Mutating a minibinder against an archaeal S-adenosylmethionine decarboxylase

The target was an archaeal S-adenosylmethionine decarboxylase, an enzyme of polyamine biosynthesis. Its binding site comprised a helix bearing glutamates and an adjoining loop rich in hydrophobic residues.

Target sequence, possibly a single domain: MYFQTVILYCQVNEIPTPQEAESLLLQISERLSLIAIAPPEVFIYPHPERAYLIILPIGQSHLSFETWPETRTIRILIDSCKEIDVSILKEEIVKYFSTQTLKIEEMVTRWP

Starting binder, 91 residues: GKMSKRELRLLKQFHRQQKRVRKTLKKMLKEAGGNDEEIKDLIDEAEDLIDEMQEWIDDGENGSENYDPKEYKKLMKRVAKVARKIARILQ

A model of the two together, with the target as the first chain:
């Protein structure tokens, strides 16, 4: 069984609103040919002020979008049982945020 | 009441997804020689849902006051159910 986890960290000039991030996450899922199987869900943290988590369930996995306003950081996590084209993810993020400050971590496992 | 901007945006994004997966299902049916009843049924479900979603989108864009949030929630549950069926087939 194939498993892939992709984590992207990005420092941005302005943290998107939850609504903007919802739309972006669905756009990323579309570009990666993933199938969202439920509407995204937004969780707003009480601290730090208005940091949030968005979870988008996809076929047999999920995407998430988290923010840290204090450092203007976003983190996108993709768990997938299908191969993820990381270059597409990077392209979407660089295009959306017009940024070059990013880091991508990737883990691929076959089990058993 | 009126459909919220968020509800309309999500509906549009899932409508686009539904059209994309219908296209993929039609390609799979063609590659199977037109002879897969499960795929045919899913295409029919997808087409019905696409048409219904378009009607809701049109109403939301026109500011219809006939919006019922309970019915919107039922529609989105159907969208999710059909998406799960299709994801199982395409995986």
């Amino acid at each position: 069984m194939y498993f892939q986890t992709v984590i992207l960290y990005c420092q941005v000039n302005e943290i998107p609103t939850p609504q903007e991030a919802e739309s972006l996450l669905l756009q990323i899922s579309e570009r990666l040919s993933l199938i969202a199987i439920a509407p995204p869900e937004v969780f707003i943290y009480p601290h730090p002020e208005r940091a949030y988590l968005i979870i988008l369930p996809i076929g047999q996995s999920h995407l998430s979008f988290e923010t840290w306003p204090e450092t203007r950081t976003i983190r996108i996590l993709i768990d997938s049982c299908k191969e993820i084209d990381v270059s597409i993810l990077k392209e979407e993020i660089v295009k959306y945020f017009s940024t070059q400050t990013l880091k991508i971590e990737e883990m691929v496992t076959r089990w058993p | 009441g009126k459909m919220s901007k968020r509800e309309l945006r999500l509906l549009k994004q899932f409508h686009r997804q539904q059209k994309r997966v219908r296209k993929t299902l039609k390609k799979m049916l063609k590659e199977a020689g037109g002879n897969d009843e499960e795929i045919k049924d899913l295409i029919d479900e997808a087409e019905d849902l696409i048409d219904e979603m378009q009607e809701w989108i049109d109403d939301g864009e026109n500011g219809s006051e006939n919006y019922d949030p309970k019915e919107y929630k039922k529609l989105m549950k159907r969208v999710a159910k059909v998406a799960r069926k299709i994801a199982r087939i395409l995986q």

All structures were predictions, and changes in binding were scored on those modelled interfaces by computer, without measurement.

The binder's first helix lay along the site. Its R6 and R9 formed salt bridges with target E22, and its R16 with target E30, while L10, Q13, F14, Q17, R20 and V21 also made contact. The binder's third helix met target I35 and I37. Each design was compared with the parent, meaning the best sequence up to that point. Mutations always refer to the binder.

The first design carried A80Y in the third helix, where alanine only grazed target I37 and A38. Computed binding went up. Tyrosine lay against both residues and reached target P39, although binder F14 gave up its contacts with A38 and P39. A broad ring probably covered this nonpolar stretch better than a methyl group could. This design became the parent.

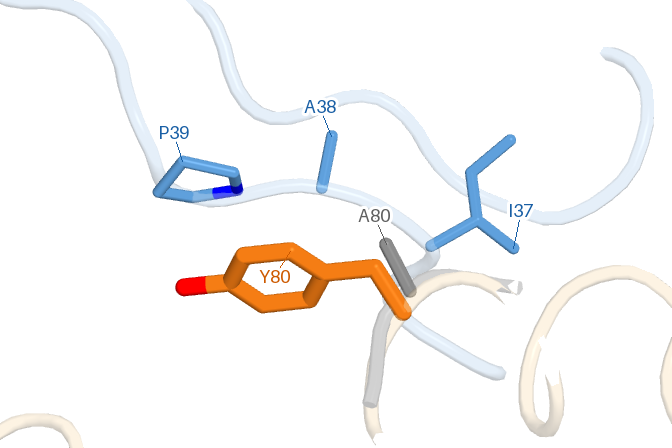
A80Y beside target I37, A38 and P39, with the old side chain gray, the new one orange and target residues blue. Throughout, dashed lines are the polar contacts of just the one model drawn; the discussion ignores those that don't recur across predictions.

I86V shortened a third-helix isoleucine that made only slight contact with target I35. The score was essentially unchanged, and the parent stayed. Valine was just as peripheral, which suggested that the missing methyl group had contributed little, even though binder A87 and L90 lost contact with I35.

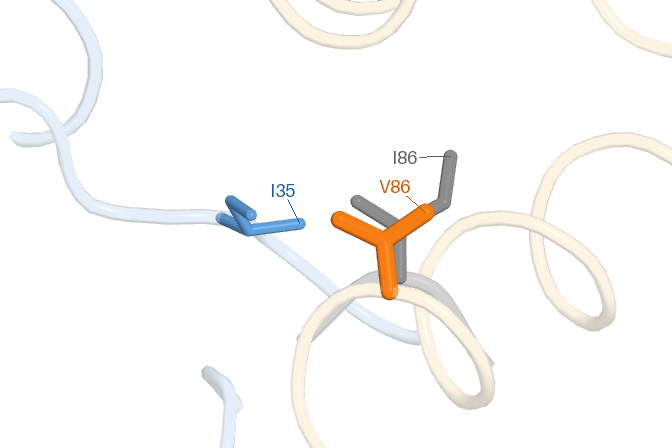
I86V with target I35.

In the first helix, R9 rested against target Q19, paired with E22 and hydrogen bonded to S23. Replacing it through R9H left computed binding about level, so the mutation was not kept. Histidine retained only the bond to S23. Meanwhile binder R20 took over from R16 as the partner of target E30. The R9 salt bridge appeared dispensable, perhaps because R6 also served E22.

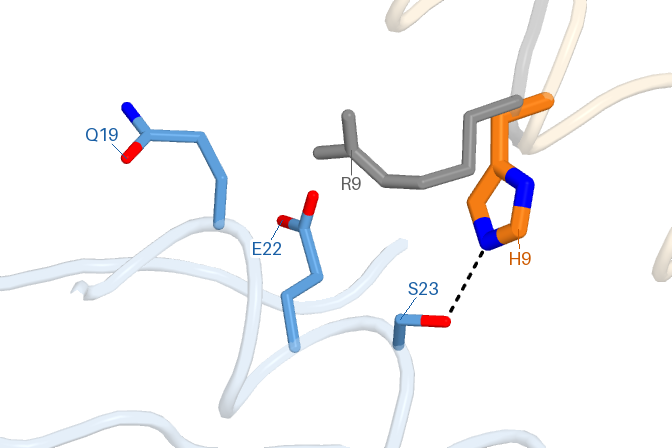
R9H with target Q19, E22 and S23.

Y80K/A87T altered both the ring covering target I37, A38 and P39 and an alanine nestled against target I35. The pair was computed to be strongly unfavorable and was discarded. Lysine no longer reached P39, threonine met target G59 instead of I35, and binder L90 also left I35. Poorer coverage of the hydrophobic loop was a likely cause, but the penalty could not be divided between the mutations.

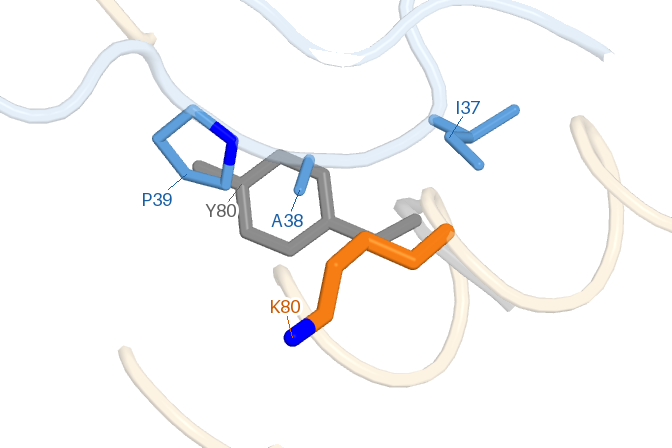
Y80K with target I37, A38 and P39.

F14Y added a hydroxyl to a first-helix ring lying against target L26 and A36. The design scored about the same as the parent, which was retained. Tyrosine preserved those contacts and hydrogen bonded to the backbone of target A38, but binder R6 lost its bond to the backbone of P40. The gain and loss may have cancelled.

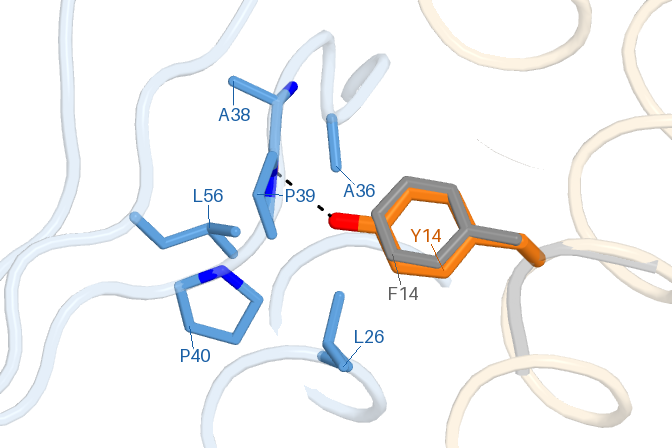
F14Y amid target L26, A36, A38, P39, P40 and L56.

A87P placed proline at the third-helix position where alanine touched target I35. Computed binding went down, and alanine stayed. Like threonine before it, proline contacted target G59, while binder L90 lost I35 and R20 lost S33. The shared pattern suggested that larger residues here disturbed the seating of the helix. Proline also lacks the amide hydrogen used in helical hydrogen bonding.

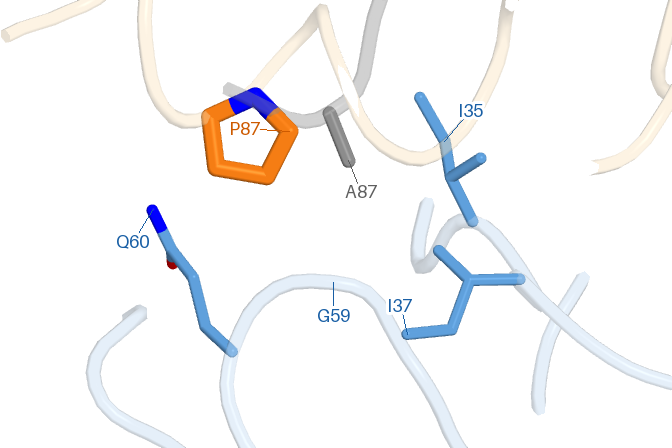
A87P near target I35, I37, G59 and Q60.

I86Y substituted an aromatic ring for the isoleucine that skimmed target I35. It was inferior by the score and was dropped. Tyrosine made fuller contact with I35, but binder V21 and A87 lost theirs. Since valine had been tolerated here, the likely difficulty was bulk, with the ring crowding out other residues around I35.

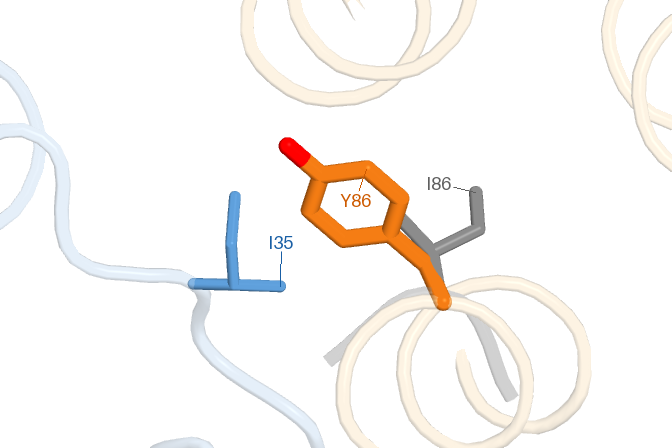
I86Y with target I35.

S4T/R84K combined a mutation in a loop that had no steady target contact with one in the third helix, where arginine lay against target I37 and hydrogen bonded to its backbone. The combination was computed to be favorable and became the parent. Threonine remained off the interface, and lysine kept the contact with I37 without the hydrogen bond. Binder R20 replaced R16 in the salt bridge to target E30, but that exchange had also occurred in neutral designs. The contacts therefore did not explain the gain, and neither mutation could be credited alone.

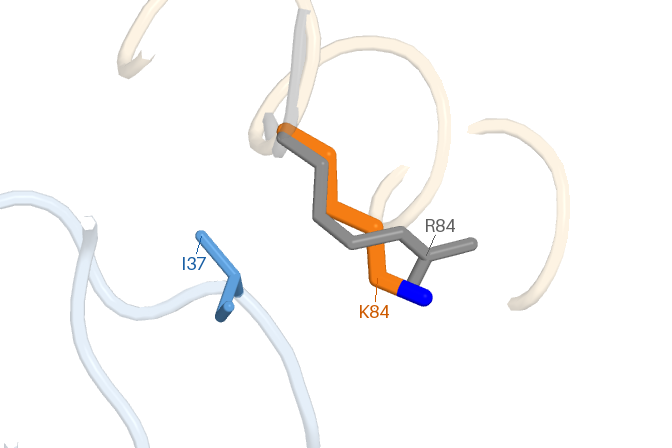
R84K with target I37.

H15N replaced a first-helix histidine that had no lasting contact with the target. Computed binding held steady, and the parent was unchanged. Asparagine made no steady contact either, as expected for a position outside the interface.

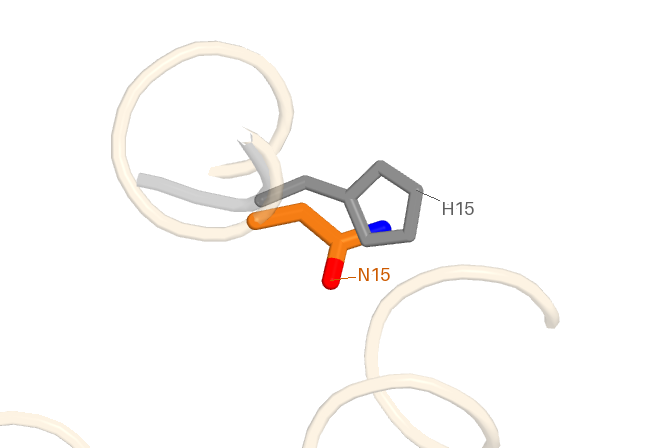
H15N, with no target residue close enough to be drawn.

Q17I/K84L introduced hydrophobic residues into the first and third helices. Q17 had lain against target I35 and A36 and hydrogen bonded to the A36 backbone, while K84 had touched target I37. Computed binding fell sharply, and the parent stood. Leucine still met I37, but isoleucine contacted target E30 instead of the loop, and binder R20 lost its hold on S33 and L34. Isoleucine has no side-chain group able to hydrogen bond, making position 17 the likelier source of the loss, although this design did not isolate it.

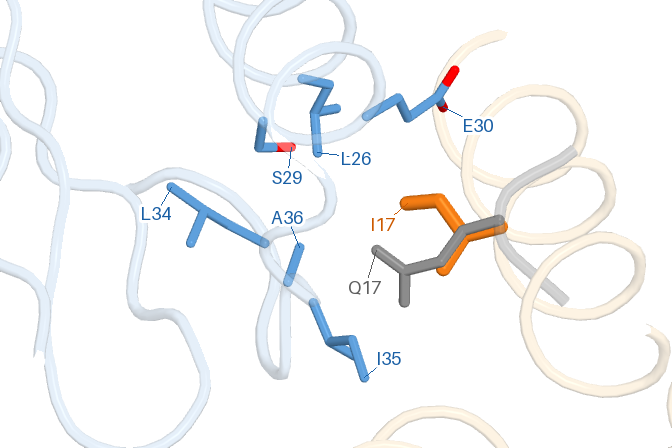
Q17I with target L26, S29, E30, L34, I35 and A36.

In F14L/R16E, the residues replaced were the phenylalanine against target L26 and A36 and an arginine now only brushing target E30. The score hardly moved, and neither mutation was adopted. Leucine merely grazed A36, and glutamate remained at the fringe of E30. Losing a ring and placing like charges nearby might have been costly, but both were tolerated together, perhaps because binder Y80 and R20 still covered the loop and E30.

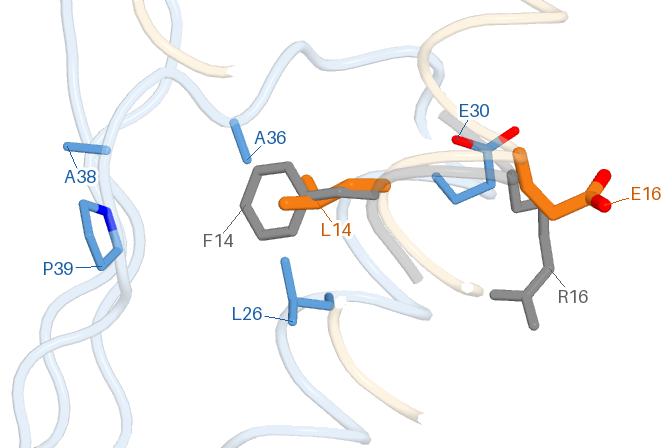
F14L/R16E with target L26, E30, A36, A38 and P39.

R16H changed that same arginine, with its marginal contact to target E30, on its own. The result was computed to be neutral, leaving the parent in place. Histidine settled against E30 and hydrogen bonded to it, while a bond to target S23 passed from binder R9 to Q13. With arginine, glutamate and histidine all accepted, position 16 seemed to matter little.

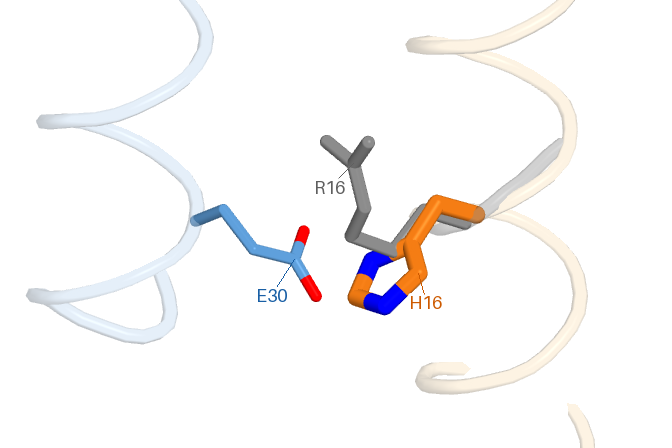
R16H with target E30.

Q13A/T24E made two changes in the first helix. Q13 had touched target S23 and L26 and hydrogen bonded to the S23 backbone, whereas T24 had no steady contact. The design was superior by the score and became the parent. Alanine kept only the contact with L26, glutamate just reached target S33, and binder R9 lost its bond to S23. These contacts offered no clear explanation. Both new residues favor helices more than those they replaced, which may have helped, but their separate effects were unknown.

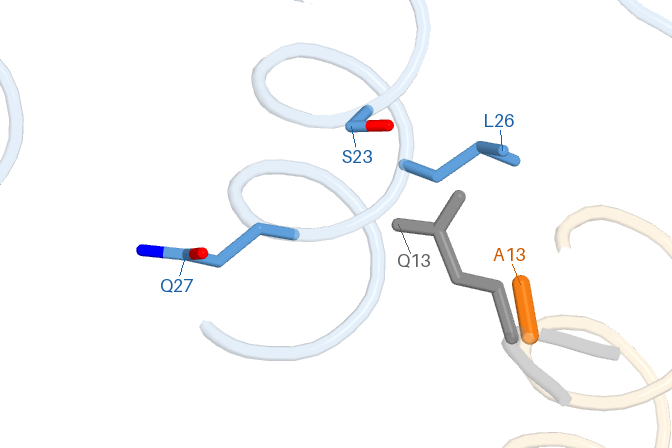
Q13A with target S23, L26 and Q27.

L10Y enlarged a first-helix leucine that sat against target P40. The mutation was computed to be unfavorable and was not retained. Tyrosine touched target E22, L26, P39 and P40 and hydrogen bonded to E22, yet binder R6 lost its bond to the P40 backbone. Neutral designs had lost that bond too, so it was an incomplete explanation. The ring may have been too large, or may have buried the charge of E22 at a cost.

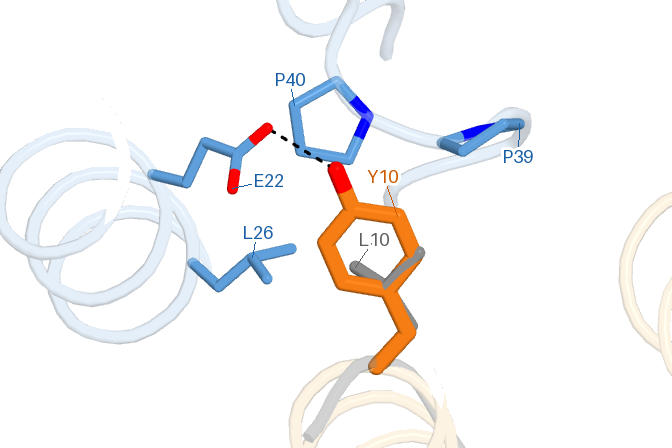
L10Y with target E22, L26, P39 and P40.

Q17T shortened the glutamine that contacted target I35 and A36 and bonded to the A36 backbone. Computed binding declined, so glutamine remained. Threonine touched only I35, and binder A13 and F14 both lost target L26. Although polar, threonine was apparently too short to reach the backbone. Together with the isoleucine design, this suggested that the position needed both length and hydrogen bonding ability.

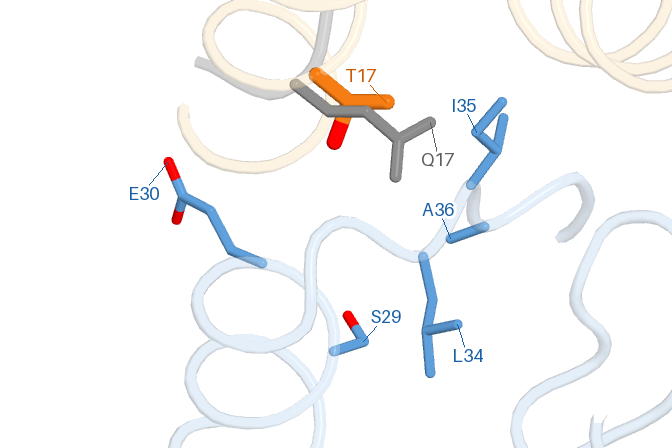
Q17T with target S29, E30, L34, I35 and A36.

R88N removed a positive charge from a third-helix position with no persistent target contact. There was no appreciable change in computed binding, and the parent was kept. Asparagine came only into glancing contact with target Q60, probably too little to matter.

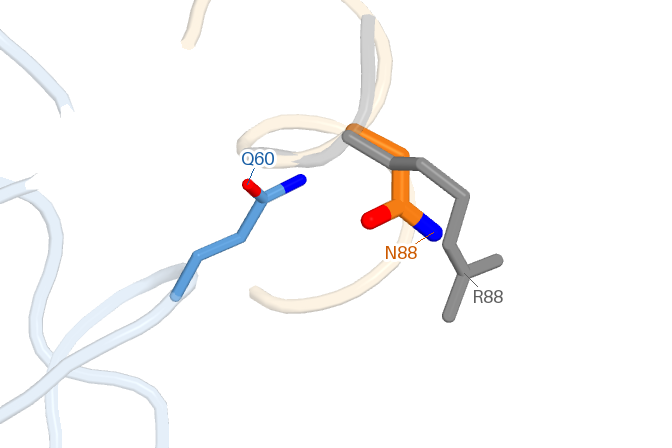
R88N with target Q60.

F14L/V21F removed the ring beside target L26 and A36 and introduced one in place of the valine touching target I35. The design was far inferior by the score and was set aside. Leucine again only grazed A36. Phenylalanine contacted I35, but binder L90 lost that contact and R20 lost its salt bridge with target E30. F14L had been tolerated alongside R16E in an earlier parent, so crowding by V21F was the more likely cause, though it was never tested alone.

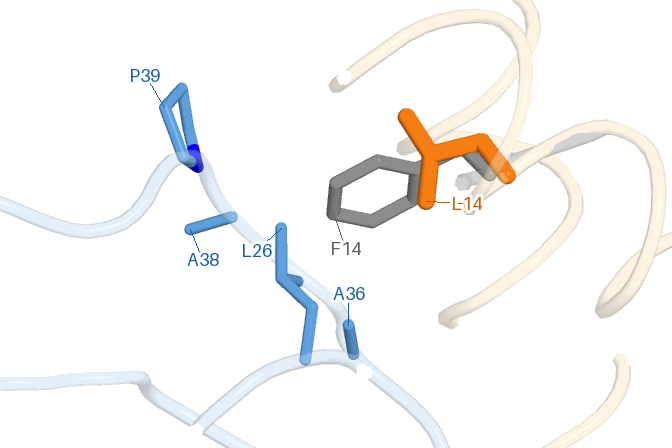
F14L with target L26, A36, A38 and P39.

The best design overall carried S4T/Q13A/T24E/A80Y/R84K. Its computed binding was far above that of the starting binder, and its interface was predicted with confidence.

Final sequence: GKMTKRELRLLKAFHRQQKRVRKELKKMLKEAGGNDEEIKDLIDEAEDLIDEMQEWIDDGENGSENYDPKEYKKLMKRVYKVAKKIARILQ

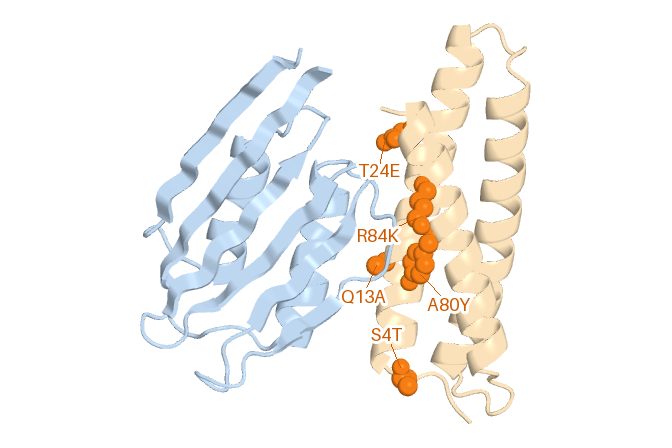
The final complex, with the target pale blue, the binder pale orange and side chains that differ from the start shown as orange spheres.

The predictions favored a binder that covered the target's hydrophobic loop without crowding it. Tyrosine at binder position 80, spanning target I37 to P39, was the one gain traced to a single mutation, and A83 and K84 completed the cover of I37. Around target I35, the favored arrangement was compact and aliphatic, with V21, A87, L90 and isoleucine or valine at 86. Glutamine at 17 supplied a long polar side chain for the backbone of target A36.

On the target helix, the favored design paired binder R6 and R9 with E22 and R20 with E30, and set A13 and F14 against L26. Positions 9, 14, 15, 16 and 88 tolerated the substitutions tried in at least one design, while leucine was preferred to tyrosine at 10. The predictions argued against tyrosine at 86, proline at 87 and shortening Q17, and less directly against a ring at 21 or lysine at 80. Added contacts were not enough to raise computed binding, particularly when they displaced existing ones.